The target was a pentapeptide repeat protein from Nocardia tenerifensis, supplied as a short sequence that may be one domain of it. The binder was an antibody Fv, with its heavy and light chains called HC and LC here and each numbered sequentially from its first residue. Everything below, structures and outcomes alike, was computed from a model's own confidence in the interface; nothing was measured.

Target: MDGTDLTSANLAGANLCHASLIGALLTGSNLAAADFTGADLSDADLTDAVIAGAHWGEIKYSVNTKWPSGFRPPVSR

Starting design: VH: EVQLVESGGGLVQPGGSLRLSCAASGFTFSKYGMSWVRQAPGKGLEWVASIDISDGSTDYADSVKGRFTISADTSKNTAYLQMNSLRAEDTAVYYCARVESGLQVFVLWGQGTLVTVSS VL: DIQMTQSPSSLSASVGDRVTITCRASQDIEEYLAWYQQKPGKAPKLLIYSADELLSGVPSRFSGSGSGTDFTLTISSLQPEDFATYYCQQTDETPWTFGQGTKVEIK

A model of the two together, with the target as the first chain:
């Protein structure tokens, strides 16, 4: 899924466990209740995404990963 | 290339005002926050203010609340620091820095602009 | 406000030495801590974020450790270019406070 353009996509409740999402464009997407356990979000862009209820266990990300306003990512594994 | 350039520093009397500018280039300005961090001569770093460009929210150090205002103009890719009621203890080099999303760390910095508040 | 206290304030060491700088937070900040290097006349440079994550392009002789209130920056084999002042910064909550700095001098 690396570099995939998912801008404004509806991914509510999606199983993204262990997904490789390096550089993925998730701007404005609906990620409510999505499961990112073990995913690699390095350099991904989650600006303006809806993330209520999402699961973030053991995620990987980089300093370049972009998050919705006010979100503090858990410590990268 | 990717850079931040501060301007507007100078000598000002106590009680005076000064406006600093931070011109950004080489990146998508609206995807980041901007911050001002200052350093008095021979002293350490002090965070002053931040703005989230995407939603306009701001935050300030207690030492400058009510006197300083951070703002941004996305059409000019520029952040500003309006400094009013300046005091001698505001004398410092003022850096602007890009705020990395979520982590609140500063990867990209300008080279600084000196503000001297002296009678 | 979260106060950050660095130790020591300064140190002198020889090329090749292992150097350790500590940073203590006045409250639990989990792993939300960064380390910066600053050389005279220059802006600070980020070395480490999230307590132990090395920024790309930073030499591997730099490492960070700790969680909660006690944090350490280690330079495993000091090089001449490591002469600088080092700052920790907490990124847990505003105000984003820095430690007072540690000046490292090469003998």
């Amino acid at each position: 899924m690396d570099g995939t353009d998912l801008t404004s996509a509806n991914l509510a409740g999606a199983n993204l466990c262990h997904a490789s999402l390096i550089g993925a464009l998730l701007t404005g997407s609906n990620l409510a209740a999505a499961d990112f356990t073990g995913a690699d979000l390095s350099d991904a862009d989650l600006t303006d995404a809806v993330i209520a209820g999402a699961h973030w266990g053991e995620i990987k990300y980089s300093v370049n990963t972009k998050w919705p306003s006010g979100f503090r990512p858990p410590v990268s594994r | 290339e990717v850079q931040l350039v501060e301007s507007g520093g100078g000598l000002v009397q106590p009680g005076g005002s000064l406006r600093l500018s931070c011109a950004a280039s080489g990146f998508t300005f609206s995807k980041y926050g901007m911050s001002w961090v200052r350093q008095a001569p021979g002293k350490g770093l002090e965070w002053v203010a931040s703005i989230d460009i995407s939603d306009g929210s701001t935050d300030y150090a207690d030492s400058v609340k009510g006197r300083f205002t951070i703002s941004a103009d996305t059409s000019k890719n520029t952040a500003y620091l309006q400094m009013n009621s300046l005091r001698a203890e505001d004398t410092a080099v003022y850096y602007c820095a890009r705020v990395e999303s979520g982590l609140q760390v500063f990867v990209l910095w300008g080279q600084g602009t000196l503000v001297t508040v002296s009678s | 406000d979260i106060q950050m206290t660095q130790s020591p304030s300064s140190l002198s060491a020889s090329v090749g030495d292992r150097v350790t700088i500590t940073c203590r937070a006045s409250q639990d900040i989990e792993e939300y801590l960064a380390w910066y290097q600053q050389k005279p006349g220059k802006a600070p440079k980020l070395l480490i974020y999230s307590a132990d994550e090395l920024l790309s392009g930073v030499p591997s002789r730099f490492s960070g450790s700790g969680s909660g209130t006690d944090f350490t920056l280690t330079i495993s084999s000091l090089q001449p270019e490591d002469f600088a002042t080092y700052y920790c910064q907490q990124t847990d909550e505003t105000p984003w406070t820095f430690g007072q700095g540690t000046k490292v001098e090469i003998k």

In the starting model, the binder sat on loops near the target's C-terminal end. HC Lys31 formed a salt bridge with target Asp45, HC Tyr32 lay against Lys66, and HC Asp52 and Ser54 hydrogen-bonded to Ser69. In CDR-H3, Glu100 and Leu103 rested on Val63, with Leu103 also reaching Tyr61, while Ser101 bonded to the backbone of Trp67. On the other side, LC Tyr32 covered Arg72 and Val75, LC Tyr49 and Leu55 met Val63, and LC Asp92 paired with Arg72. This design was the first parent sequence.

The first mutant carried HC E100D, in CDR-H3. Once this replacement was made, the interaction with the target was predicted to be severely undermined, and the parent sequence stayed. Glu100 had rested against target Val63; with Asp100 the model found no placement it could trust. Asp keeps the negative charge on a shorter side chain, so lost reach is a plausible cause, though that single contact hardly explains so large a drop.

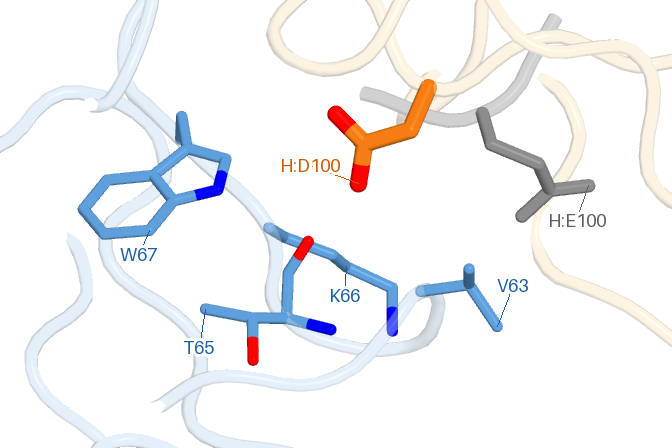
Close-up of HC E100D, with the old side chain gray, the new one orange, and target Val63, Thr65, Lys66 and Trp67 blue. The close-ups each come from a single predicted structure, whose polar contacts are dashed; the text counts only contacts that most of the models share.

Next came LC Y49D, at a framework position beside CDR-L2. The Y49D mutation was predicted to compromise affinity for the target heavily, so it was not kept. Tyr49 had packed against Val63 and hydrogen-bonded to that residue's backbone. Asp49 gave no reliable pose. A small, charged side chain probably suits the greasy surface of Val63 poorly.

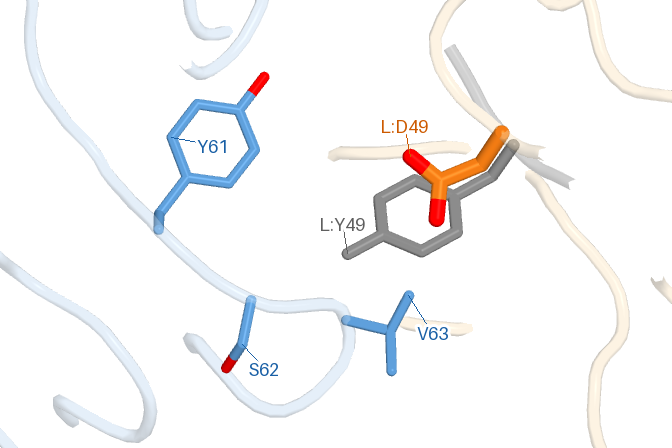
Close-up of LC Y49D beside target Tyr61, Ser62 and Val63.

HC E100I returned to the CDR-H3 position over Val63. The variant was scored against the parent sequence, and its predicted binding was judged far worse; the parent was retained. Isoleucine might have seemed a natural partner for valine, yet no dependable pose emerged. It removes the charge that Asp had kept, so contact with Val63 alone probably does not account for what Glu100 does.

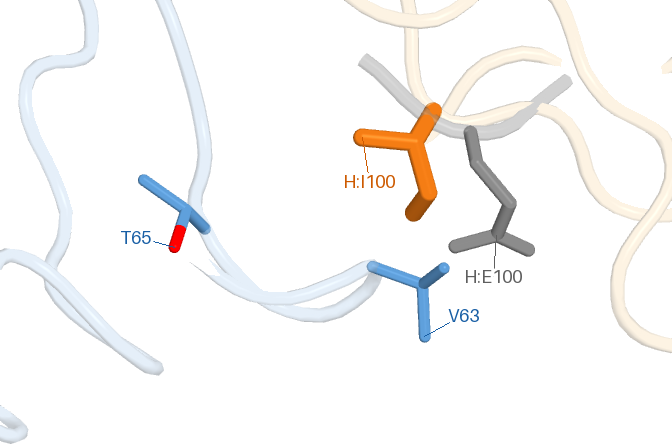
Close-up of HC E100I beside target Val63 and Thr65.

LC S50R changed a CDR-L2 residue. Once this replacement was made, the interaction with the target was predicted to be strengthened, and the mutant became the parent sequence. Ser50 had only grazed Tyr61. Arg50 hydrogen-bonded to Tyr61 and to the backbone of Val75, and lay against Tyr61, Val75 and Arg77. Its longer, polar side chain probably helped by reaching more of the target, despite sitting near the like charge of Arg77. Around it, HC Leu103 moved its contact from Val63 to Pro73, and LC Leu55 drew back from Val63.

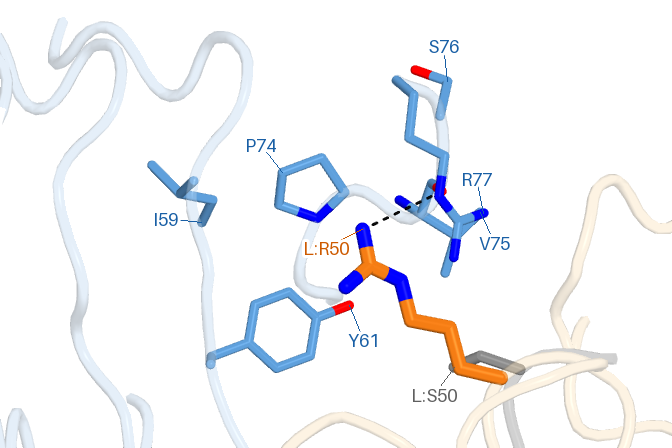
Close-up of LC S50R beside target Ile59, Tyr61, Pro74, Val75, Ser76 and Arg77.

LC E31G was made on that new parent, in CDR-L1. The E31G mutation was predicted to boost affinity for the target, and it too was carried forward. This is hard to read from the contacts: Glu31 had packed on Val75 and formed a salt bridge with Arg77, whereas Gly31 made only slight contact with Val75. The neighboring LC Glu30 also lost its packing there. The lost contacts do not explain the gain.

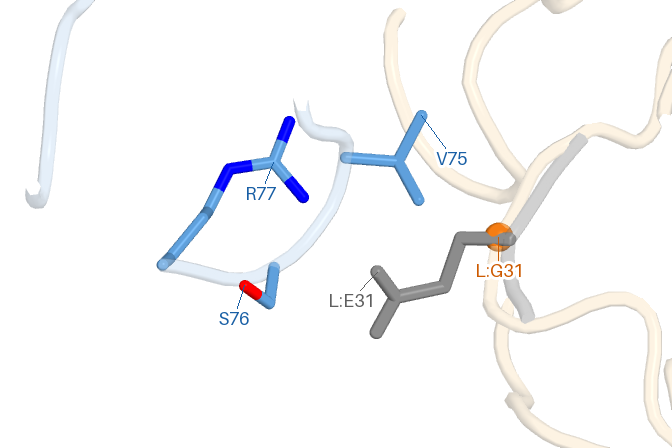
Close-up of LC E31G beside target Val75, Ser76 and Arg77.

LC L55R lay at the far end of CDR-L2. The variant was scored against the parent sequence, and its predicted binding was judged about equivalent, so the parent stayed. Leu55 had by then only a light touch on Val63, and Arg55 held no steady contact. HC Tyr32 and Asp55 lost hydrogen bonds to Lys66 and Ser69, while LC Arg50 gained one to the backbone of Ile59. A side chain contributing so little could probably be exchanged at little cost.

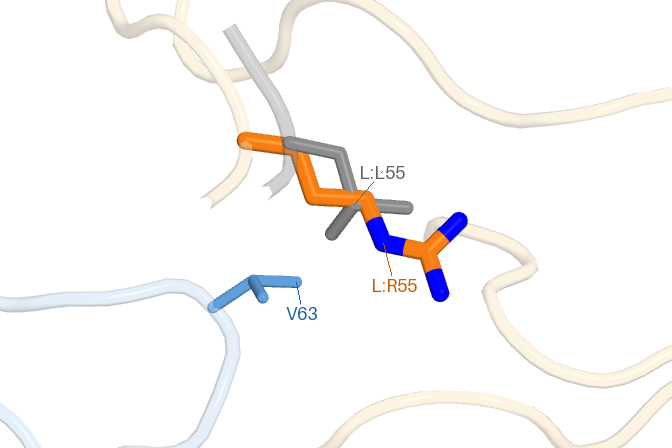
Close-up of LC L55R beside target Val63.

LC Y49Q tested a polar, uncharged side chain at the framework tyrosine. Once this replacement was made, the interaction with the target was predicted to be severely undermined; the parent was unchanged. Tyr49 had packed on Ser62 and Val63 and bonded to the backbone of Val63, but Gln49 yielded no trustworthy pose. Gln can still hydrogen-bond, so the missing aromatic ring is the likelier problem, as it may have been with Asp.

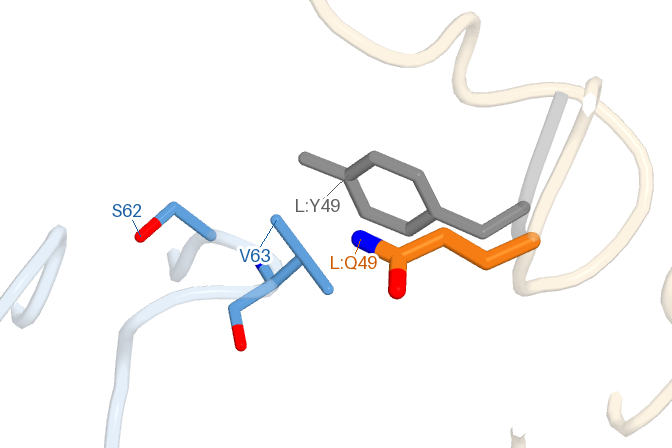
Close-up of LC Y49Q beside target Ser62 and Val63.

HC L103I made a small change of shape near the tip of CDR-H3. The L103I mutation was predicted to spare affinity for the target, with no clear difference from the parent sequence, which was kept. Leu103 had packed on Tyr61 and Pro73; Ile103 touched these and Val63 only lightly. LC Arg50 gained a bond to the backbone of Ile59. The similar size and greasy character of the two residues probably explain the tolerance.

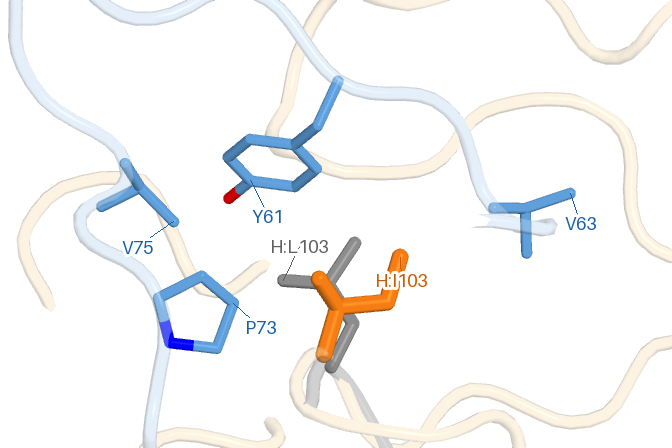
Close-up of HC L103I beside target Tyr61, Val63, Pro73 and Val75.

LC Y32D altered the CDR-L1 tyrosine. The variant was scored against the parent sequence, and its predicted binding was judged far worse, so it was dropped. Tyr32 had hydrogen-bonded to Arg72 and to the backbone of Pro73 while packing on Arg72 and Val75. No reliable pose was found for Asp32. Its charge is opposite to that of Arg72, but that evidently did not make up for the lost aromatic surface.

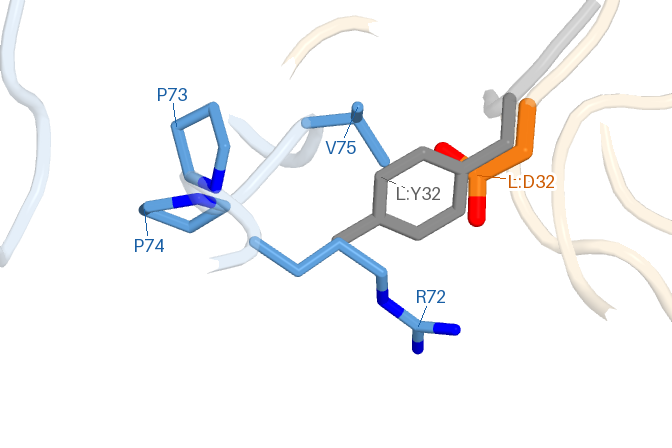
Close-up of LC Y32D, laid onto the earlier design's pose, beside target Arg72, Pro73, Pro74 and Val75.

LC Y32G stripped the same position of its side chain. Once this replacement was made, the interaction with the target was predicted to be severely undermined, and the parent sequence remained. Every side-chain contact with Arg72, Pro73 and Val75 was necessarily given up, and the model offered no dependable pose. Glycine has nothing with which to fill the space, which is probably reason enough.

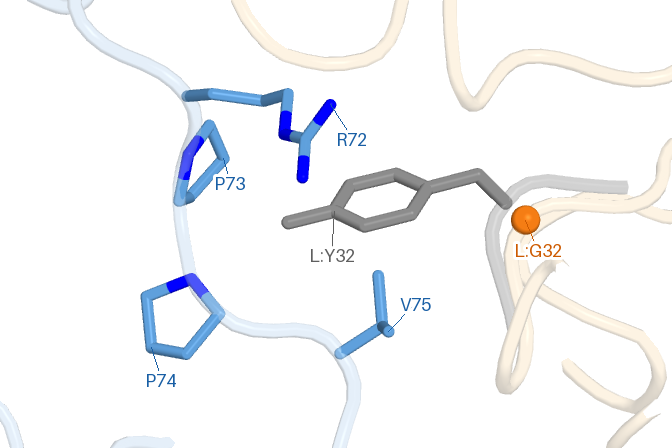
Close-up of LC Y32G, laid onto the earlier design's pose, beside target Arg72, Pro73, Pro74 and Val75.

LC G31W placed a large aromatic residue next door, where glycine had been carried forward. The G31W mutation was predicted to compromise affinity for the target heavily and was set aside. Gly31 had made only slight contact with Val75, and Trp31 left no pose to rely on. The bulk of tryptophan was probably too much for this spot.

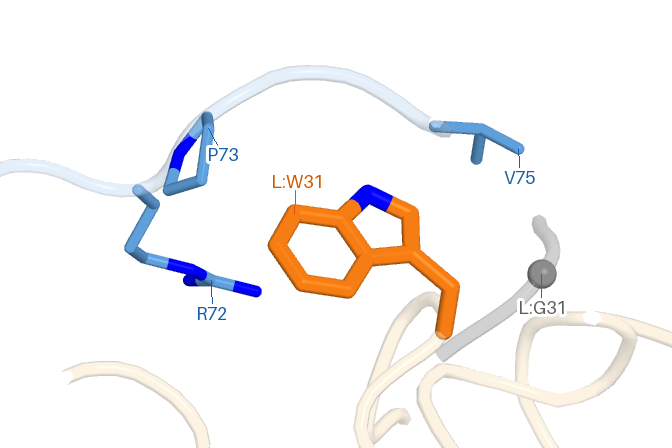
Close-up of LC G31W beside target Arg72, Pro73 and Val75.

LC Y32M put a flexible, greasy side chain in place of the tyrosine. The variant was scored against the parent sequence, and its predicted binding was judged far worse; the parent held. Met32 still packed on Val75 but lost the contacts with Arg72 and Pro73. HC Val107 also lost Val63, and LC Arg50 lost its bond to the backbone of Pro74. Greasy contact alone was probably not enough here.

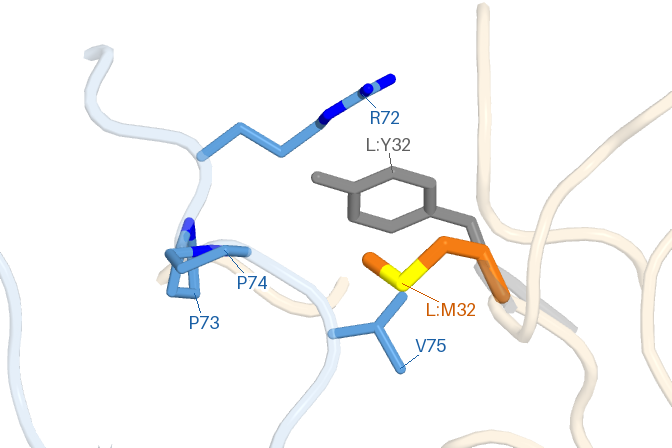
Close-up of LC Y32M beside target Arg72, Pro73, Pro74 and Val75.

HC L103F enlarged the CDR-H3 leucine. Once this replacement was made, the interaction with the target was predicted to be severely undermined, so the parent was kept. Phe103 itself packed on Tyr61 and Pro73 and added Val75. Elsewhere, HC Val107 lost Val63, LC Arg50 lost the backbone of Pro74, and LC Asp52 lost its salt bridge with Arg77. The larger ring probably gained its own contact at its neighbors' expense.

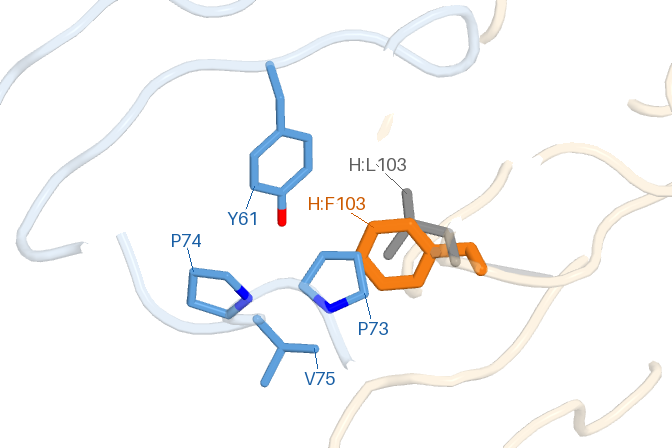
Close-up of HC L103F beside target Tyr61, Pro73, Pro74 and Val75.

LC E30D shortened an acidic residue in CDR-L1. The E30D mutation was predicted to spare affinity for the target, leaving it about level with the parent sequence, which stayed. Glu30 had lightly touched Arg72 and Val75; Asp30 packed on Val75. The charge was unchanged and the contact minor either way, which probably explains the small effect.

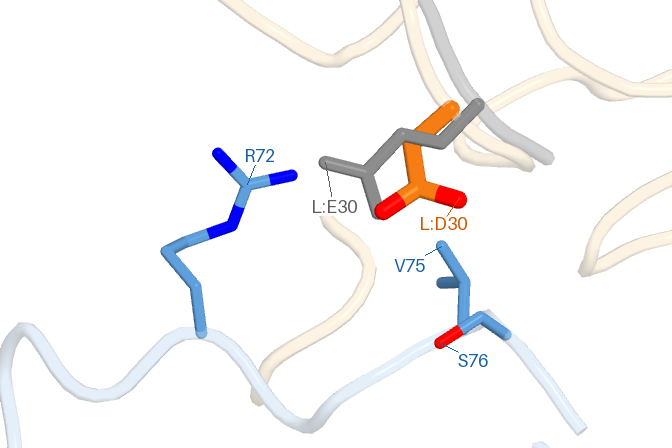
Close-up of LC E30D beside target Arg72, Val75 and Ser76.

LC Y32N offered a small polar side chain at the CDR-L1 tyrosine. The variant was scored against the parent sequence, and its predicted binding was judged far worse; it was not adopted. Asn32 only skimmed Arg72 and Val75, and LC Arg50 lost its bonds to the backbones of Pro74 and Val75 while gaining one to that of Tyr61. Polarity without the aromatic ring was probably insufficient.

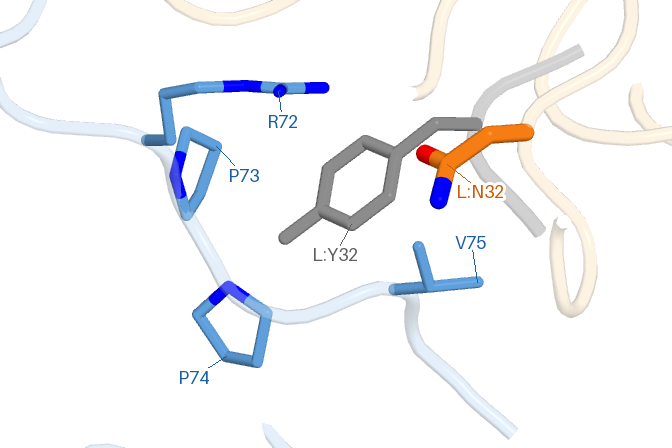
Close-up of LC Y32N beside target Arg72, Pro73, Pro74 and Val75.

LC D52N removed a charge from CDR-L2 while barely changing the side chain's size. Once this replacement was made, the interaction with the target was predicted to be undermined, and the parent sequence stayed. Asp52 had formed a salt bridge with Arg77; Asn52 held no steady contact. LC Arg50 also lost its packing on Arg77 and its bonds to the backbones of Pro74 and Val75. The missing negative charge is the likely cause.

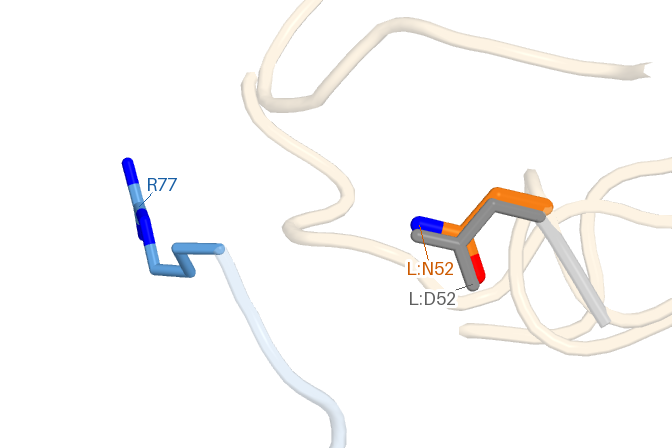
Close-up of LC D52N beside target Arg77.

HC G102A added a single methyl group in CDR-H3. The G102A mutation was predicted to compromise affinity for the target heavily, and the parent was retained. Ala102 packed on Trp67 and Pro73, where Gly102 had made only slight contact. Yet HC Tyr32 lost its bond to Lys66, HC Asp52 lost Ser69, and HC Ser101 lost its packing on Lys66. Even this small addition probably disturbed a tight fit.

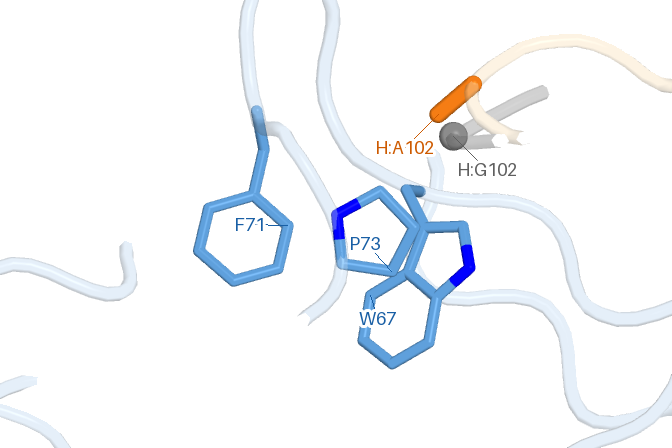
Close-up of HC G102A beside target Trp67, Phe71 and Pro73.

The best design was therefore the starting sequence with LC S50R and LC E31G, predicted to bind far better than the start.

Best design: VH: EVQLVESGGGLVQPGGSLRLSCAASGFTFSKYGMSWVRQAPGKGLEWVASIDISDGSTDYADSVKGRFTISADTSKNTAYLQMNSLRAEDTAVYYCARVESGLQVFVLWGQGTLVTVSS VL: DIQMTQSPSSLSASVGDRVTITCRASQDIEGYLAWYQQKPGKAPKLLIYRADELLSGVPSRFSGSGSGTDFTLTISSLQPEDFATYYCQQTDETPWTFGQGTKVEIK

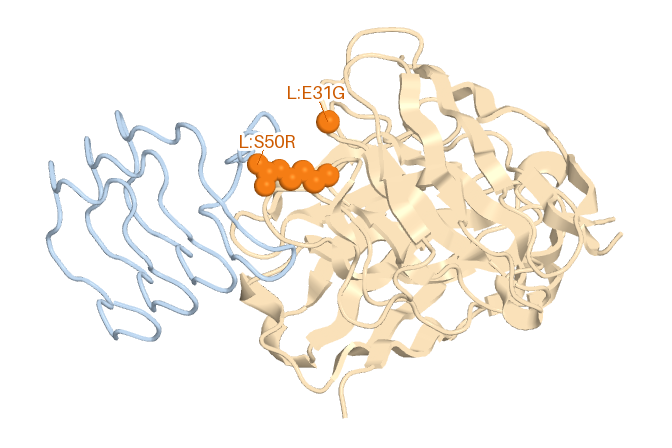
The whole complex, target pale blue and binder pale orange, with the residues that differ from the start, LC Arg50 and Gly31, as orange spheres.

For this target, the predictions favored keeping tyrosine at LC 32, over Arg72, Pro73 and Val75, where Asp, Gly, Met and Asn all fell far short. They also favored tyrosine at LC 49, against Ser62 and Val63, over Asp or Gln. Near the positively charged Arg77, an acid at LC 52 was preferred to its neutral counterpart. Arginine at LC 50 improved on serine by reaching Tyr61 and Val75, although no other long side chain was tried there.

In CDR-H3, Glu100 was best left alone, since neither a shorter acid nor a greasy residue replaced it. Position 103 accepted Leu or Ile but not the larger Phe, and Gly102 did not tolerate even Ala. At LC 31, glycine was favored over Glu, for reasons the contacts leave open, and Trp was to be avoided. LC 30 (Glu or Asp) and LC 55 (Leu or Arg) appeared more forgiving, and so better places to vary.

Other contacts, including HC Lys31 with Asp45, HC Asp52, Ser54 and Asp55 with Ser69, and LC Asp92 with Arg72, were never tested by replacement. They look worth preserving, but their importance remains an assumption.